# A nanobody against a SapC family protein

The target is a SapC family protein from Pseudomonadota, possibly a single domain of it. The binding site consists of loops around a patch of largely hydrophobic strand residues.

Target sequence: MDIKPPYAYQEIVPLTRQHRVVLPEGRKLPLVFRDLTALPLSFTEFAVACRDYPIAFIGAGNNGHFVAMAVLGLENQQNLFVAPDGGWDAAVYLPAYVRRYPFCMTRVTVDGREQAERVACVEQRALSDKGEALYDARGESLPAWDERRKLLFEYETDLQRSEEMCGELAQLQLLETFTMQAVPNQGTPVAMTGMYRVAEEKLAALAPEKLKELAQKGILARVYAHLISLANFGRLLDRRAALAKPAEAATRKPKK

Starting nanobody: QVQLVESGGGLVQPGGSLRLSCAASRSLLNVFFVGWYRQAPGKERESVASHTLFSSPDYADSVKGRFTISRDNAKNTVYLQMNSLKPEDTAVYYCTTRPLFSEEESWGQGTQVTVSS

The predicted pose of the binder on its target:
Amino acid sequence: MDIKPPYAYQEIVPLTRQHRVVLPEGRKLPLVFRDLTALPLSFTEFAVACRDYPIAFIGAGNNGHFVAMAVLGLENQQNLFVAPDGGWDAAVYLPAYVRRYPFCMTRVTVDGREQAERVACVEQRALSDKGEALYDARGESLPAWDERRKLLFEYETDLQRSEEMCGELAQLQLLETFTMQAVPNQGTPVAMTGMYRVAEEKLAALAPEKLKELAQKGILARVYAHLISLANFGRLLDRRAALAKPAEAATRKPKK
Amino acid sequence: QVQLVESGGGLVQPGGSLRLSCAASRSLLNVFFVGWYRQAPGKERESVASHTLFSSPDYADSVKGRFTISRDNAKNTVYLQMNSLKPEDTAVYYCTTRPLFSEEESWGQGTQVTVSS
């Protein structure tokens, strides 16, 4: 039985009633999150995330598939929102991808054939005899699992909506490449490439009926949230600059 | 750059199986794209299997149903399981990766796969 771990997970196993799980405390998360440069963003998250993160689309192979991502850093293995102790910045929205950890939903592969039903899984390294039980002695789910299970299922559905949106944007040829210059604290500037945005000129040129359809599906709202979010690249530069300064600059507030 | 080392190639009879491994020198955590390519003598390098962080694997039509790409992030390794091998699969197989927000590719040295009676 083969199970593919999601981005940032190392090894996952199907969750059982007997498992005890070490759950993150609040916004303090496993150190692996400090190395994440981007996270997949689900459909309904655009509205709240666009205030704090750049949202960009990233091509998922050679065939025009795209994923919407919240950008966390300006270079590889950089997360500008997590302090060295693993605390995610309390002043920003915490993405659902992070909040669901250590749980995920995935399809399993048996004898080379992917199964249709999704299975709740858990990061193996979060399993511990010292962890929290998810079920009581009568087999009833406990509040810690109830809350996480609800988030997990809601996020899974919302990711499917995000995938459908990305497919429609690609089919309408609305996505264009852009490059962001990142100036490291030491060394030469590095270009961030492989990112896509909605081309405003092409959006404005759509037939009125198509624009109305995008509005009715809630896609147009997400497009504009994405476009507004791109100013947050300037805030990422501010965050990196604050790390290079003495303690006074340890937490720099987002600009306007 | 990420250094990649392929292994697991060799001589195998038609209908046989091989598993190729690609060991990465750095974490695959932020590696956006992983792929296996092959080059037969006198032919151009062609994509065999590829995988991005957020999509289902993509396969060349000639290997679909026979080959499976996977990765083990804990071991920083990418795999290609090759089943029902045919003489046409004879080639040097190369592993490649591309990080998030970069178009710079890293390539391994290649491993020879020979399918012959």

Numbering is sequential along each chain, rather than following an antibody scheme. Every structure and binding effect here is computed, not measured. Each candidate carries swaps in the nanobody and is compared with the reference, the best design so far.

## Contacts across the CDR loops

What follows from L29I, T52N and F101R? Leu29 touches target Ala8 and Val32, Thr52 touches target Ala60, and Phe101 fills a pocket including target Ile58, Val71, Met192 and Met195.

Prediction: The candidate scores far below the reference, with no reliable pose. Burying arginine's charge in a greasy pocket is a likely cause, though the swaps are not separated.

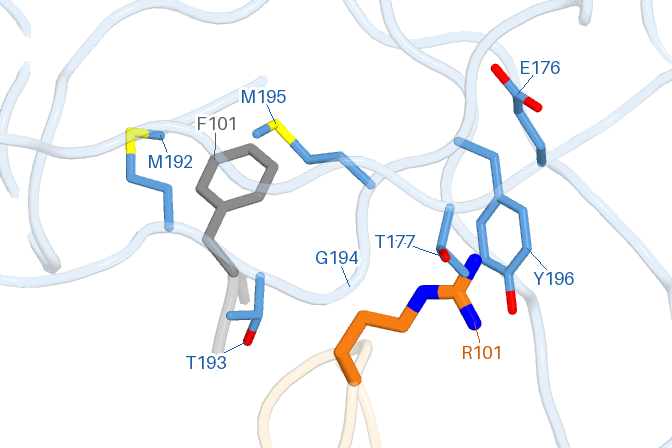
F101R overlaid on the reference pose near target Met192, Thr193 and Met195, with the old side chain gray, the new orange and the target blue. These views use one predicted model apiece and draw its polar contacts as dashes; some don't hold up in repeat predictions, and the text doesn't count them.

How do P57E and E104K fare, when neither old residue steadily touches the target?

Prediction: Computed binding is about level, and the reference stays. Glu57 forms a salt bridge with target Lys4, but binder His51 loses that same lysine, perhaps cancelling the benefit. Lys104 makes no lasting contact.

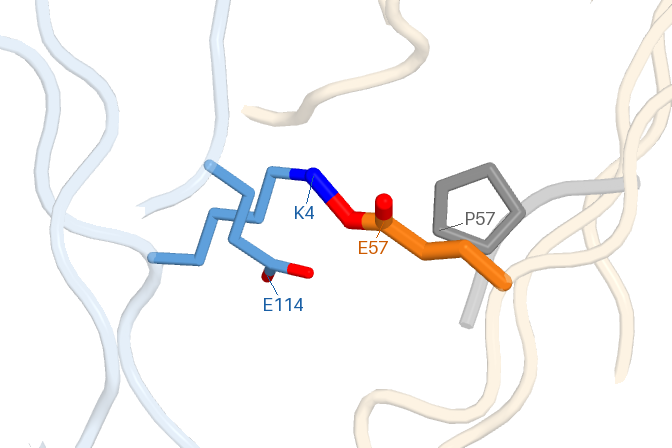
P57E with target Lys4 and Glu114.

What about F101N, S102Y and E103Q? Phe101 occupies its pocket, and all three old residues meet target Thr193, Ser102 only faintly.

Prediction: Predicted affinity decreases sharply, and no dependable pose emerges. Small, polar asparagine probably leaves the pocket underfilled, although its companions may contribute.

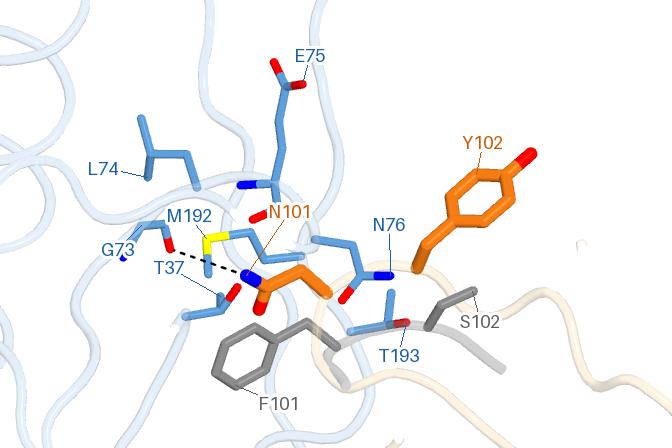
F101N and S102Y with target Thr37, Met192 and Thr193.

## CDR1 and the surrounding contacts

What do R26N and F32Y do? Arg26 has no steady partner, while Phe32 lies against target Ile58, Gly59 and Ala60.

Prediction: Computed binding goes up greatly, making this the reference. Tyr32 still packs on target Ile58 and Gly59 and adds a hydrogen bond to the Gly59 backbone. Binder Leu29 and Asn30 gain hydrogen bonds to target Tyr7 and Thr37, respectively. The new hydroxyl plausibly helps, since Asn26 finds no steady partner here, but neither swap is tested alone.

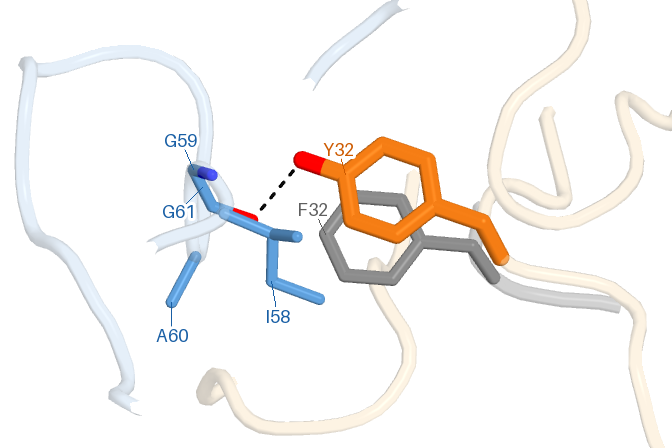
F32Y with target Ile58, Gly59, Ala60 and Gly61.

Does S27N matter, given that Ser27 only grazes target Gln77?

Prediction: The candidate scores about the same, so the reference stands. Asn27 brushes target Asp35 and Gln77, apparently too lightly to matter.

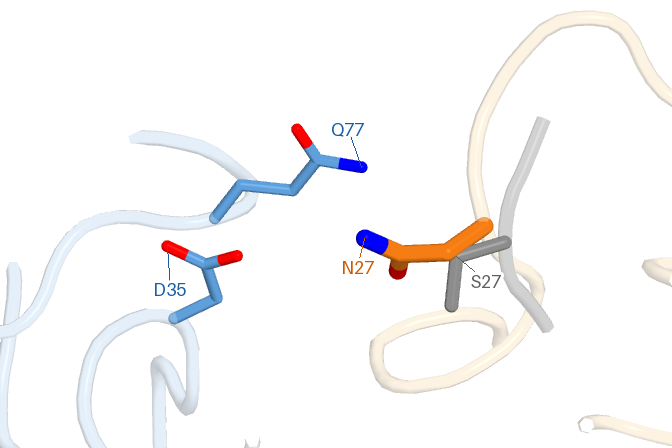
S27N with target Asp35 and Gln77.

And S27H, replacing the same lightly touching serine?

Prediction: Predicted affinity decreases steeply. His27 holds no contact, the pose shifts, and binder Leu29 and Asn30 lose hydrogen bonds to target Tyr7 and the Thr37 backbone. The ring may disturb a loop that accommodates smaller side chains.

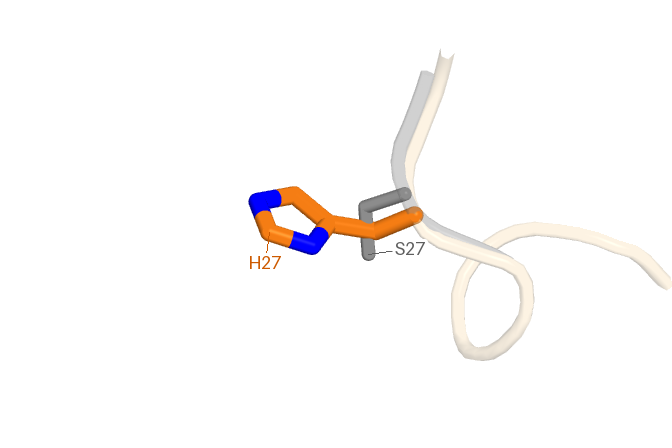
S27H, with the old binder overlaid on the new pose and no target residue near enough to draw.

How do S27I, L29F and F101Y combine? Ser27 skims target Gln77, Leu29 touches target Ala8, Val32, Asp35 and Leu36, and Phe101 sits in its pocket.

Prediction: Computed binding goes down heavily, and the pose is uncertain. Extra bulk in CDR1 or a hydroxyl in the hydrophobic pocket could be responsible.

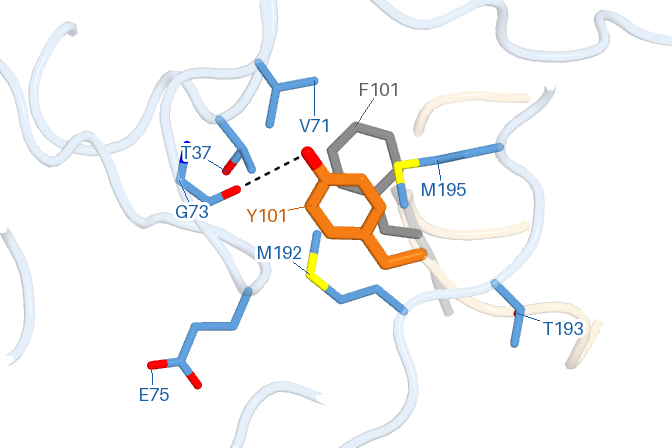
F101Y with target Thr37, Val71, Met192 and Met195.

What does L29N do alone? Besides those packing contacts, Leu29 hydrogen-bonds through its backbone to target Tyr7.

Prediction: The candidate scores above the reference and replaces it. Asn29 keeps the backbone bond and packing on target Ala8 and Leu36, while binder Asn30 also reaches Leu36. A compact polar residue may suit this edge, though the contacts do not fully explain the gain.

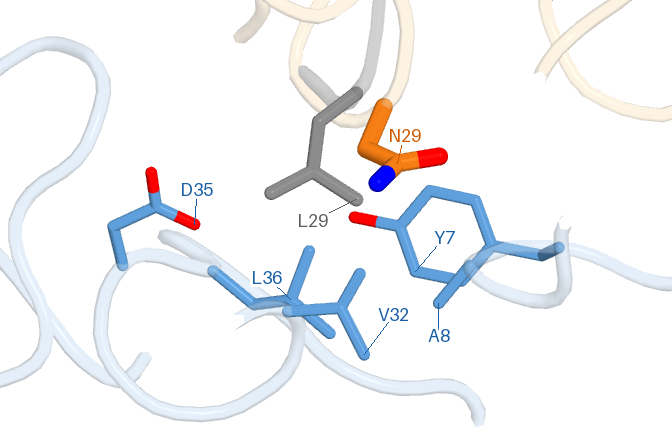
L29N with target Tyr7, Ala8, Val32, Asp35 and Leu36.

## CDR2 and the hydrophobic surface

What comes of L53P, F54Y and F101P? Leu53 rests on target Tyr7, Phe54 on target Tyr7, Pro40, Ile58, Val67 and Met69, and Phe101 pairs its backbone with target Thr193.

Prediction: The candidate scores far below the reference and has no trustworthy pose. Proline lacks a backbone NH and restricts loop shape, so either proline could be disruptive, as could the hydroxyl at 54.

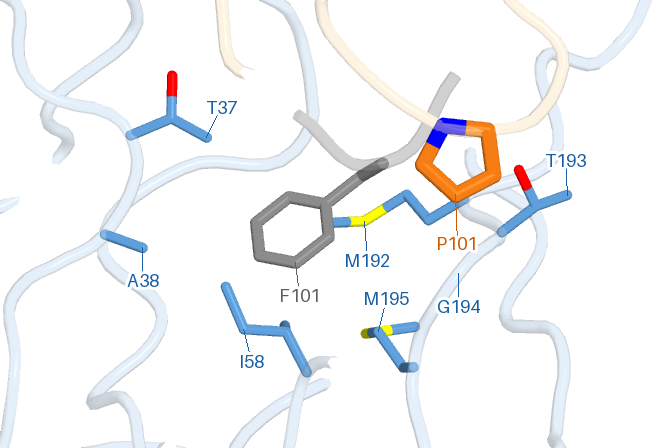
F101P overlaid on the reference pose near target Ile58, Met192, Thr193 and Met195.

What of T52R, S55F and P57E? Thr52 now hydrogen-bonds to the target Gly61 backbone, Ser55 grazes target Ala60 and Gly61, and Pro57 has no steady partner.

Prediction: Predicted affinity increases, and all three swaps carry forward. Arg52 packs on target Ala60, and Glu57 pairs with target Lys4. Phe55 covers target Ile58, Gly59, Ala60, His65, Phe66 and Val67. That added burial is the likeliest contributor, since the earlier P57E candidate gained nothing overall.

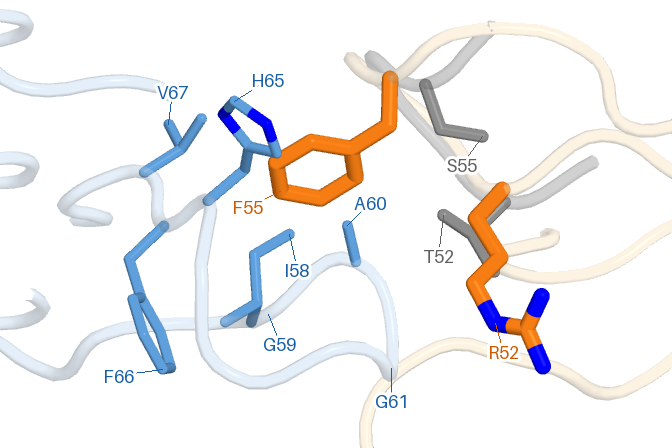
S55F and T52R with target Ile58, Ala60, His65, Phe66 and Val67.

How does F55Y fare on the patch that Phe55 covers?

Prediction: Computed binding goes down. Tyr55 touches only target Ala60 and Asn63, and binder Arg52 loses Ala60. The hydroxyl probably keeps the ring from settling into the patch.

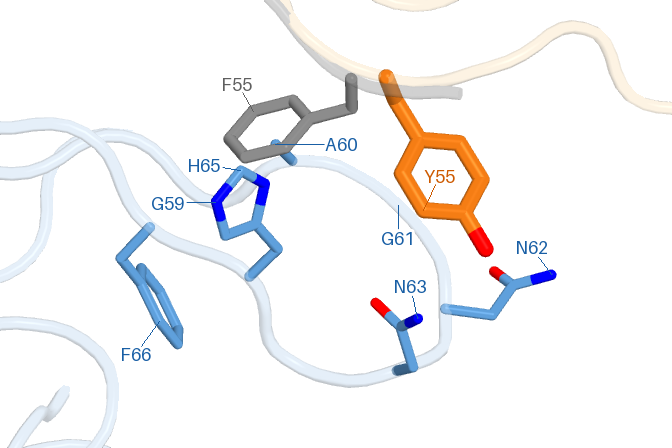
F55Y with target Ala60, Asn63, His65 and Phe66.

## The CDR3 pocket and the other loops

What happens with F101W and E103G? Phe101 fills its pocket, and Glu103 leans on target Thr193.

Prediction: A large decrease in predicted affinity follows. Trp101 stays in the pocket and adds a hydrogen bond to the target Gly73 backbone, but Gly103 hardly reaches Thr193. Binder Asn26 and Asn30 lose hydrogen bonds to target Gln77 and Thr37. The bigger ring may displace CDR1, or glycine may loosen CDR3.

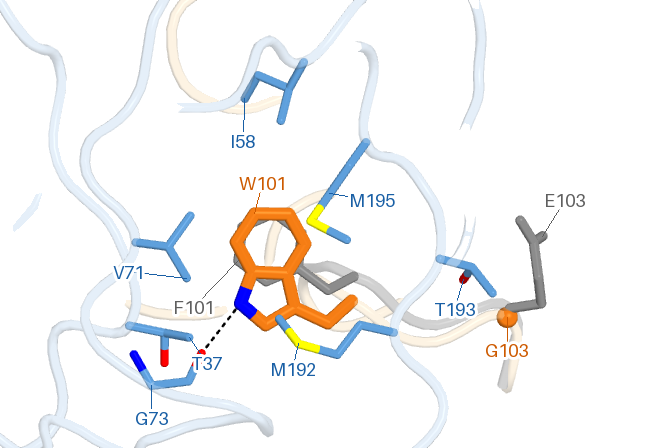
F101W and E103G with target Val71, Gly73, Met192 and Thr193.

What do N29K and L53M bring? Both old residues meet target Tyr7, and Asn29 also touches target Ala8 and Leu36.

Prediction: The candidate scores below the reference. Met53 keeps its Tyr7 contact, whereas Lys29 loses the backbone bond and only skims the target. The long, charged lysine is therefore the likelier cause.

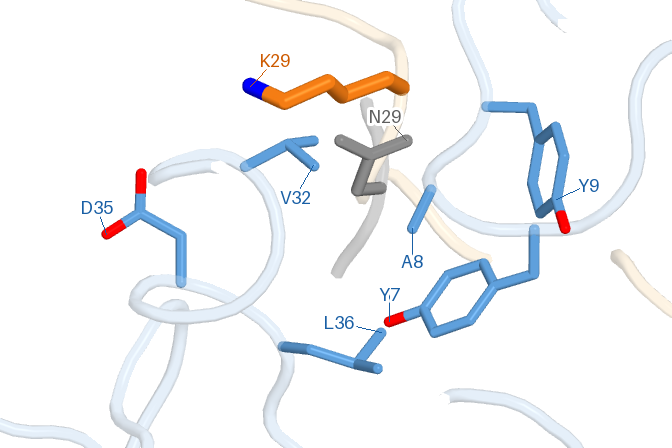
N29K with target Tyr7, Ala8, Val32 and Asp35.

How do N26R, F55R and E105D fare? Asn26 hydrogen-bonds to target Gln77, Phe55 covers its patch, and Glu105 has no steady contact.

Prediction: Computed binding goes down sharply. Arg26 retains the Gln77 bond and Asp105 stays unengaged, but Arg55 packs only on target His65, and binder Tyr32 loses its bond to target Gly59. Lost hydrophobic burial at 55 probably matters most.

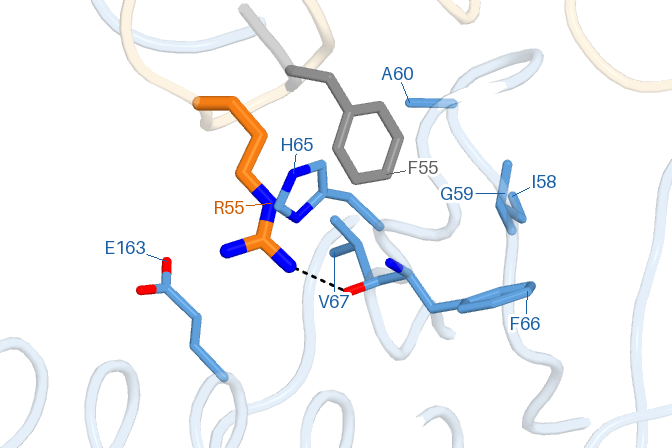
F55R with target Ile58, His65, Phe66 and Val67.

## What the target asks of a binder

The best design carries R26N, L29N, F32Y, T52R, S55F and P57E. It scores far above the start, with a confidently modelled interface.

Final sequence: QVQLVESGGGLVQPGGSLRLSCAASNSLNNVYFVGWYRQAPGKERESVASHRLFFSEDYADSVKGRFTISRDNAKNTVYLQMNSLKPEDTAVYYCTTRPLFSEEESWGQGTQVTVSS

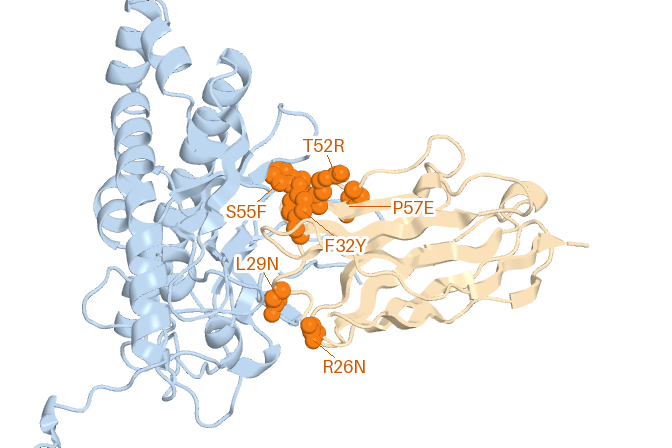
The final complex, with the target pale blue, the binder pale orange and side chains that differ from the start as orange spheres.

The predictions favor phenylalanines on the hydrophobic surface: binder Phe101 against target Val71, Met192 and Met195, Phe54 against target Pro40 and Met69, and Phe55 against target Ile58, Phe66 and Val67. Every candidate replacing Phe101 scores far lower, although none changes it alone.

Around that core, they favor polar partners: binder Tyr32 for the target Gly59 backbone, compact Asn29 beside target Tyr7, and Asn30 for target Asp35 and Thr37. Binder Glu57 complements target Lys4, though it shows no clear benefit of its own.

They argue against a hydroxyl or charge at binder position 55, histidine at 27 and probably lysine at 29. A new contact seems to help only when the existing loop contacts largely survive.